The target is a YhcH/YjgK/YiaL family protein from Treponema lecithinolyticum.

Its sequence: MIFDTLENLSKYEAVLSGVKEAVRVLKETDLKSLEKGSYETQNKCCKYNINEYTSANDKRFEIHKKAADIQIVLSGTEKMEYLPRSFASRAGEYDEKKDVAFFEASGSLSFTAEPGFFVIFFPGEPHRPGLCAQNPEKIKKVIFKIIAE

The starting nanobody, numbered sequentially along its chain: QVQLQESGGGLVQAGGSLTLSCAVSGLTVRLLSMGWFRQAPGKEREFVAAIDLVFGDTYYTDSVKGRFTISRDNAKNTVFLQMNSLKPEDTAVYYCAASRVLIPRFSSRESYYDYWGQGTQVTVSS

Every structure here, and everything said about binding, comes from computation rather than measurement.

We begin with the starting nanobody as our template and the substitution R30G. Arg30, in CDR1, lies against the target's Thr5 and Gly116. The mutant is predicted to bind worse, and the model can no longer place it reliably on the target. Glycine removes the side chain and loosens the backbone, and either could cost the loop its hold.

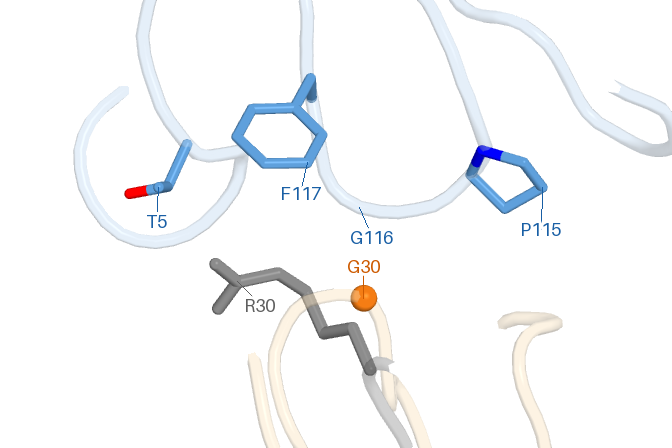
R30G near the target's Thr5, Pro115, Gly116 and Phe117, with the old side chain in gray, the new one in orange and target residues in blue. These views use one predicted model apiece and draw its polar contacts as dashes; the text goes by what most predictions agree on, which may be fewer bonds.

In CDR3, I103Y replaces an isoleucine that has no consistent contact with the target. Predicted affinity is lower, and no trustworthy binding mode emerges. There is no lost contact to blame, though a large aromatic ring may be hard to fit into this loop.

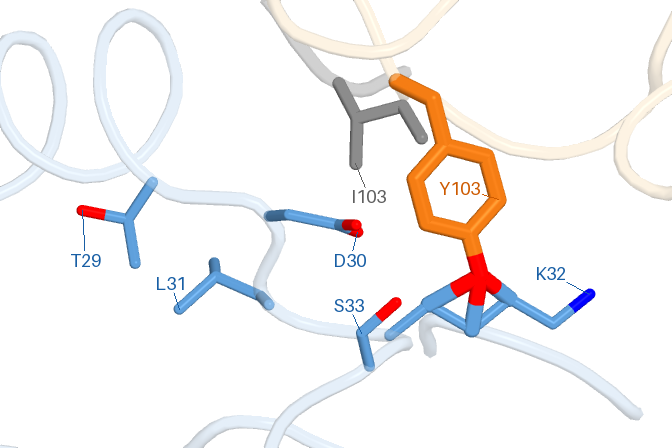
I103Y beside the target stretch from Thr29 to Ser33.

F55M takes us to CDR2, where Phe55 rests on Val23, Leu26 and Lys27 of a target helix. This mutant ranks lower, and its position on the target is uncertain. Methionine is also hydrophobic, so the patch may need the flat, rigid shape of a ring as well.

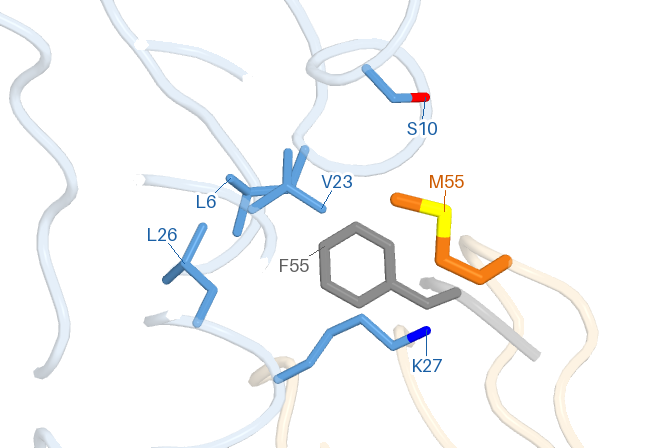
F55M with the target's Leu6, Val23, Leu26 and Lys27.

With I103L we return to the isoleucine that makes no lasting target contact. Predicted affinity is about the same, and the template stays. Leucine finds no regular partner either. Taken with the tyrosine result, this suggests that the position tolerates an aliphatic side chain of similar size.

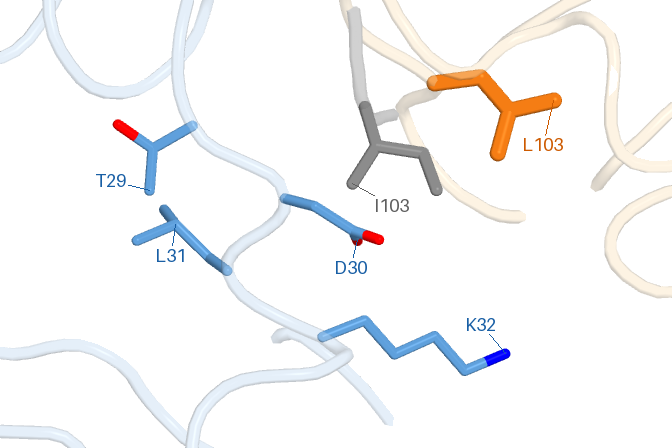
I103L near the target's Thr29, Asp30, Leu31 and Lys32.

Now consider L32F. The nanobody's Leu32, in CDR1, sits against a target loop at Pro115 and Gly116. With phenylalanine, the design is predicted to bind more weakly and has no dependable docked structure. Glycine leaves the target's backbone exposed to close approach, and a bulkier ring may not fit where leucine does.

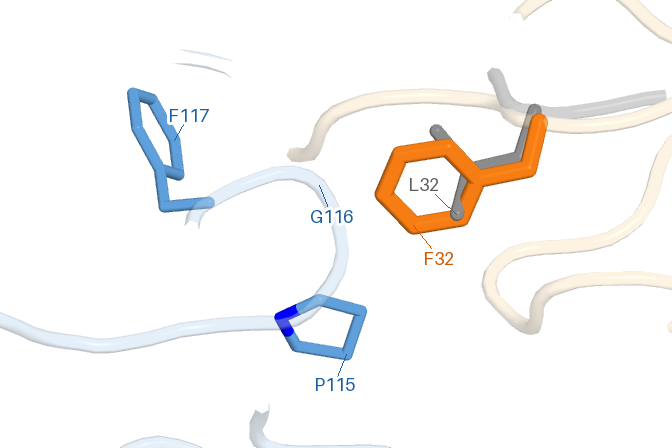
L32F facing the target's Pro115, Gly116 and Phe117.

F55Y adds a hydroxyl to the ring that covers the target's Val23, Leu26 and Lys27. The mutant is predicted to bind worse, with no clear placement. A hydroxyl is costly to bury without a hydrogen-bond partner. Together with methionine, this points to a preference for a ring that is wholly nonpolar.

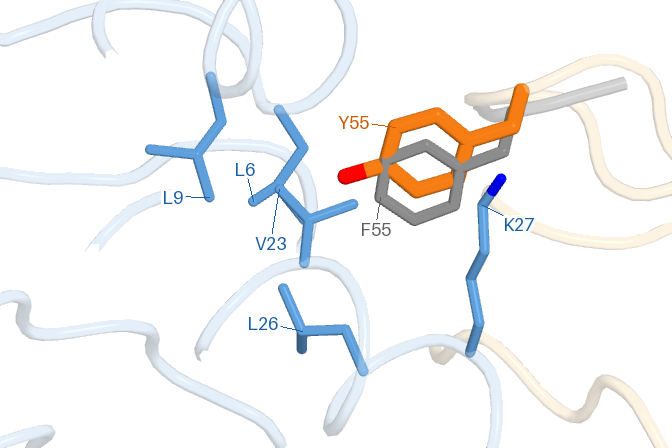
F55Y among the target's Leu6, Leu9, Val23, Leu26 and Lys27.

R100E reverses a charge in CDR3, at an arginine that only grazes the target's Pro115. Predicted affinity falls, and the modelled complex becomes unreliable. So faint a contact hardly explains this. The arginine may support its own loop, or a negative charge may be unwelcome near the target's acidic residues.

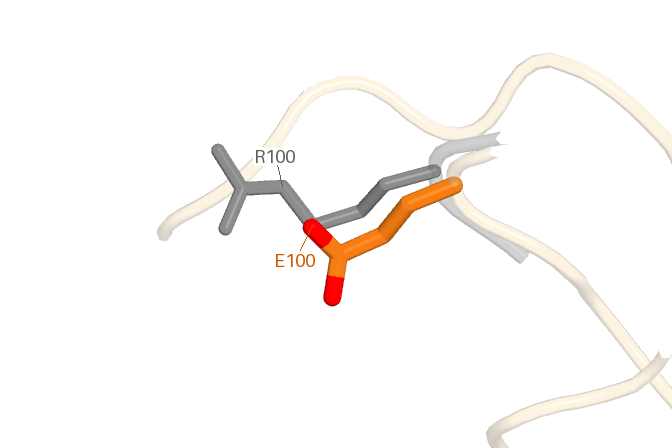
R100E, with no target residue close enough to be drawn.

Back in CDR1, R30Q puts a neutral, polar side chain where arginine meets the target's Thr5 and Gly116. It ranks lower than the template and yields no convincing arrangement of the two proteins. Since glutamine lacks glycine's backbone freedom, flexibility alone seems an unlikely explanation at this position. Arginine's reach or charge probably matters.

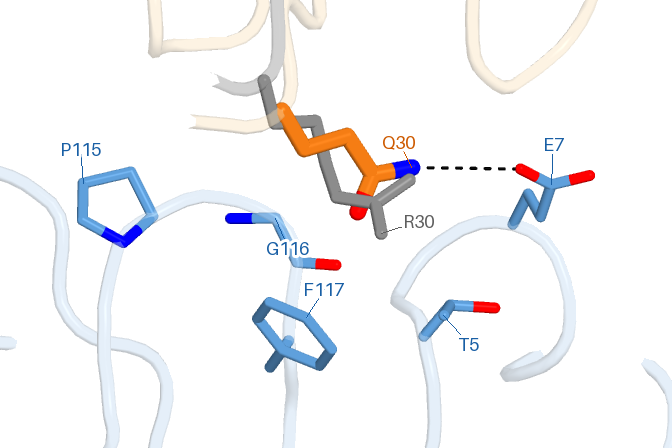
R30Q with the target's Thr5, Glu7, Pro115, Gly116 and Phe117.

Y112F removes a hydroxyl from CDR3, where Tyr112 hydrogen-bonds to the target's Asp30 and leans on its Lys32. The mutant is predicted to bind more weakly, and where it would sit is unclear. Phenylalanine keeps the ring but cannot make that bond, which plausibly helps anchor this template.

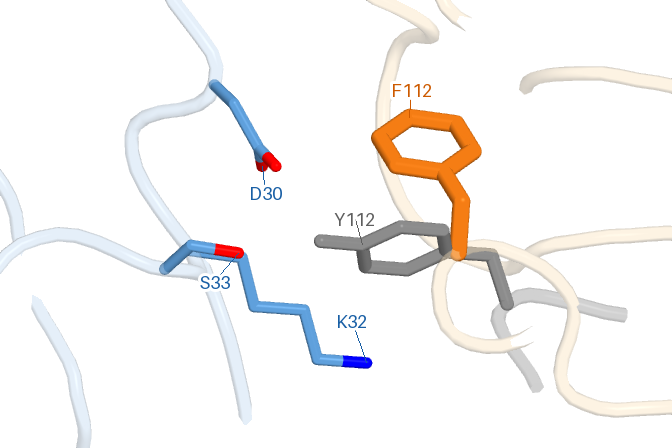
Y112F beside the target's Asp30, Lys32 and Ser33.

In CDR2, V54Y enlarges a valine that nestles against Leu6 and Glu7 in a target helix. Predicted affinity is lower, with no reliable structure for the complex. A compact side chain may simply suit this spot better than a long aromatic one.

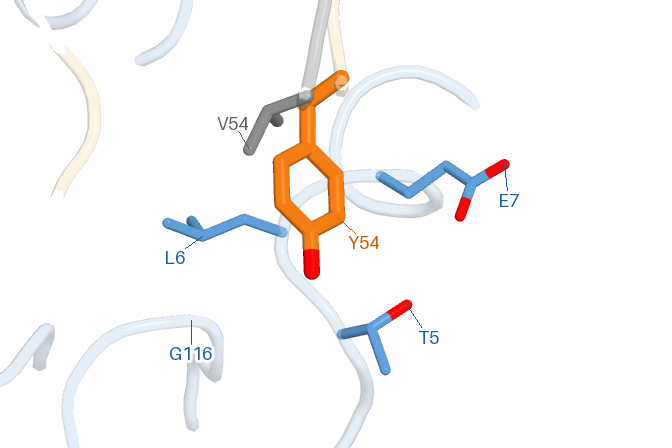
V54Y near the target's Thr5, Leu6, Glu7 and Gly116.

R30P brings proline to the arginine site that contacts the target's Thr5 and Gly116. The design is predicted to bind worse, and the model settles on no credible placement. Flexible glycine, polar glutamine and rigid proline all fall short, so the simplest inference concerns what they all lack: a long, positively charged side chain.

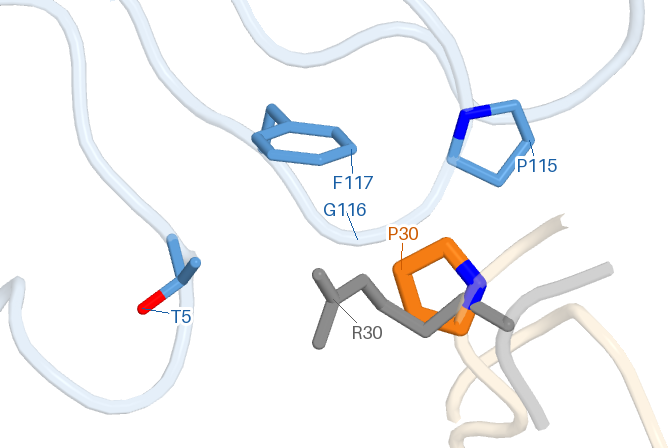
R30P with the target's Thr5, Pro115, Gly116 and Phe117.

F106S swaps a large hydrophobic residue in CDR3 for a small polar one. Phe106 has no stable contact with the target. This mutant is predicted to bind better and becomes the template. Serine makes no consistent contact either, so the contacts leave the gain unexplained. Shedding the ring may let the loop settle more favorably.

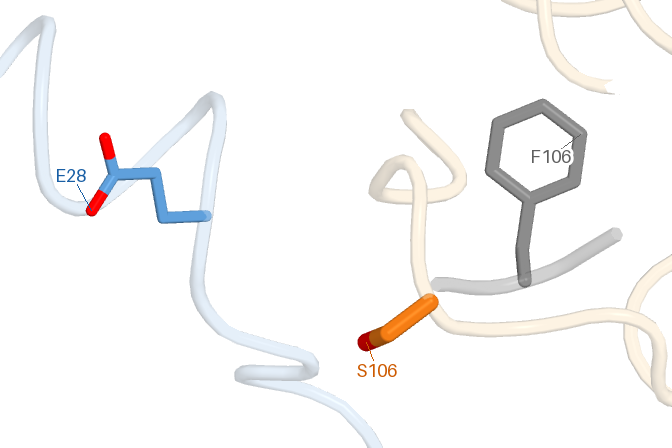
F106S near the target's Glu28, with the old binder laid onto the new pose.

On that template we make P104V, also in CDR3. Here Pro104 touches the target loop at Thr29 and Asp30. Predicted affinity is higher, and we carry the valine forward. Val104 spans the target from Lys27 through Asp30, and its backbone hydrogen-bonds to Asp30. The nanobody's neighboring Arg105 now lies against the target's Glu28, hydrogen-bonds to that residue's backbone, and uses its own backbone to bond with Asp30. Meanwhile, Tyr112 gives up its hydrogen bond to Asp30.

Why might this help? Proline restricts the chain and has no backbone NH to donate. Valine relaxes that restriction and supplies the NH while staying compact and hydrophobic, which probably lets CDR3 follow the target's surface more closely.

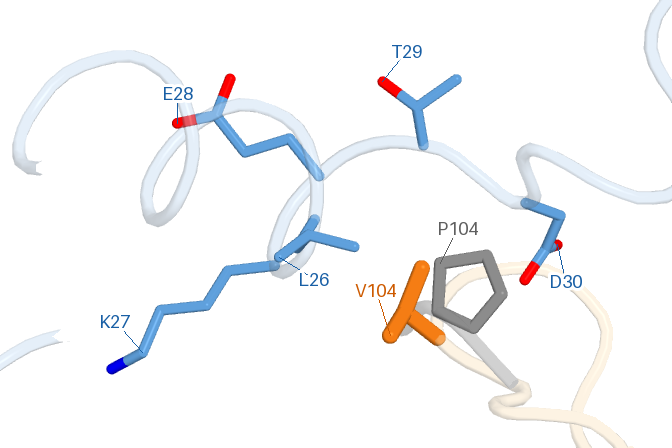
P104V along the target stretch from Leu26 to Asp30.

R109P puts a proline into CDR3, in place of an arginine with no persistent target contact. The mutant is predicted to bind more tightly, so it takes over as the template. Pro109 has no regular contact of its own, but the interface shifts. The nanobody's Arg105 forms a salt bridge with the target's Asp30, and Tyr112 regains its hydrogen bond to that aspartate and rests against it. In exchange, Val104 loses its contact with Glu28 and its backbone bond to Asp30, and Arg105 lets go of the Glu28 backbone. Proline may stiffen the loop in a shape that directs side chains toward Asp30.

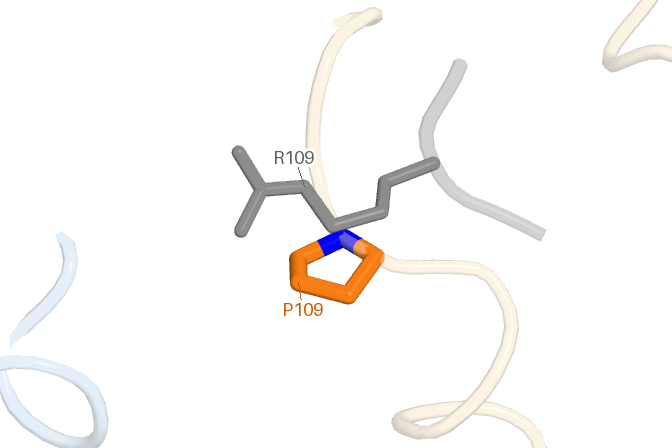
R109P, with no target residue near enough to be shown.

D52N exchanges an acid for its amide in CDR2, where Asp52 makes no sustained contact with the target. This design ranks higher and is our new template. Asn52 also has no steady partner, so direct contacts offer no explanation. Removing a negative charge while keeping the shape might help the loop or ease its approach to the target.

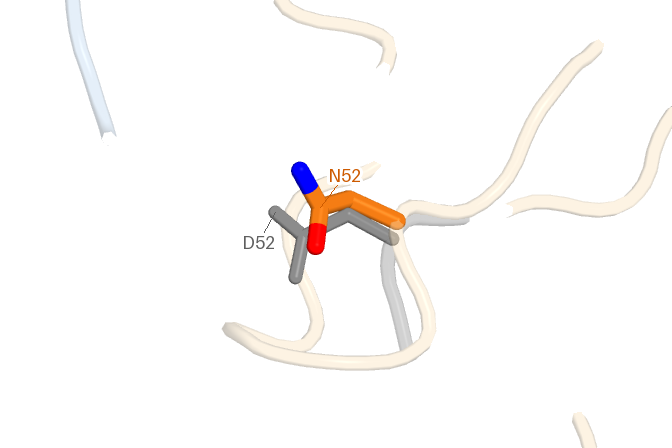
D52N, with no target residue within drawing range.

We now try V54Y on this template, in which Val54 still contacts the target's Leu6 and Glu7. Predicted affinity is far lower. This time we can inspect the contacts: Tyr54 keeps both partners and reaches the target's Gly116, while the nanobody's Arg30 loses its contact with Thr5. The ring may be crowding CDR1, which would fit the earlier result too. Touching more of the target can come at a neighbor's expense.

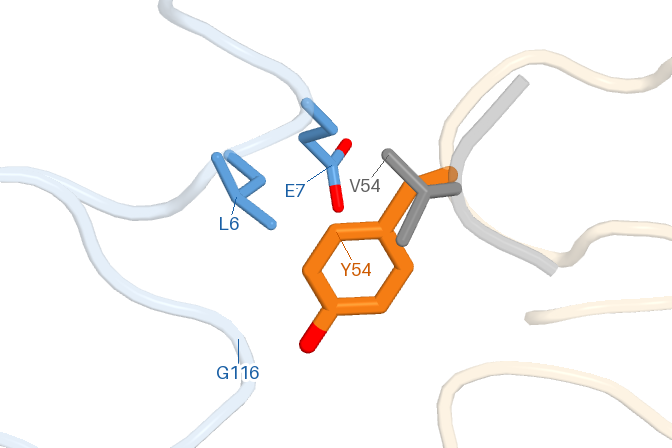
V54Y against the target's Leu6, Glu7 and Gly116.

V101D introduces an acid into CDR3, where Val101 lies against the target's Lys32. The mutant is predicted to bind far more weakly. Asp101 keeps that contact and even forms a salt bridge with the lysine, but the nanobody's Tyr112 no longer rests on Lys32. Lysine has a long hydrocarbon stem as well as a charged tip. The salt bridge probably cannot repay the cost of stripping water from the aspartate and disturbing the nonpolar packing around that stem.

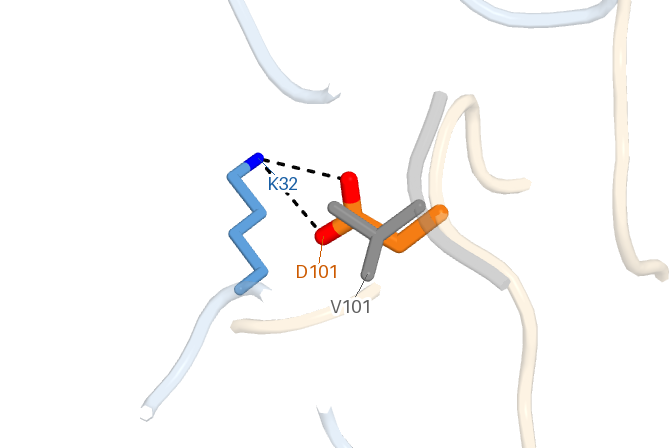
V101D next to the target's Lys32.

The best design therefore combines F106S, P104V, R109P and D52N. It ranks far higher than the starting nanobody, and its interface is predicted with confidence.

Its sequence: QVQLQESGGGLVQAGGSLTLSCAVSGLTVRLLSMGWFRQAPGKEREFVAAINLVFGDTYYTDSVKGRFTISRDNAKNTVFLQMNSLKPEDTAVYYCAASRVLIVRSSSPESYYDYWGQGTQVTVSS

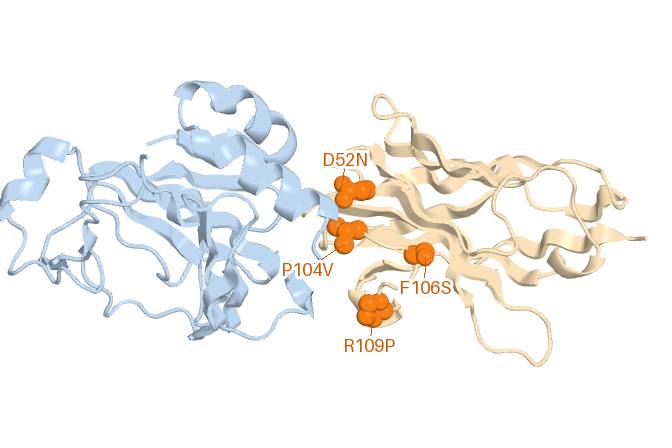
The whole final complex, with the target in pale blue, the binder in pale orange and the side chains that differ from the start as orange spheres.

So what does this target want from a binder? In CDR1, the predictions favor a long, positive side chain at position 30. In the final model, Arg30 lies on the target's Thr5, Gly116 and Phe117 and forms a salt bridge with Glu7. Beside it, leucine is preferred to an aromatic ring at position 32, against the target's Pro115 and Gly116. In CDR2, they favor compact Val54 on the target's Leu6 and Glu7, and the nonpolar ring of Phe55 on its Leu26 and Lys27.

In CDR3, the favored contacts gather around the target's Asp30 and Lys32. Val104 follows the surface along Lys27, Thr29 and Asp30, Arg105 pairs with the charge of Asp30, and Tyr112 offers that aspartate a hydroxyl while joining Val101 in packing on Lys32. Away from direct contact, the predictions favor Asn52, Ser106 and Pro109 in the nanobody, possibly through loop shape or charge, and accept isoleucine or leucine at 103.

They argue against bulky rings at binder positions 32, 54 and 103, against methionine or tyrosine at 55, against removing the hydroxyl at 112, and against acids at 100 and 101, even where a target lysine seems to invite one.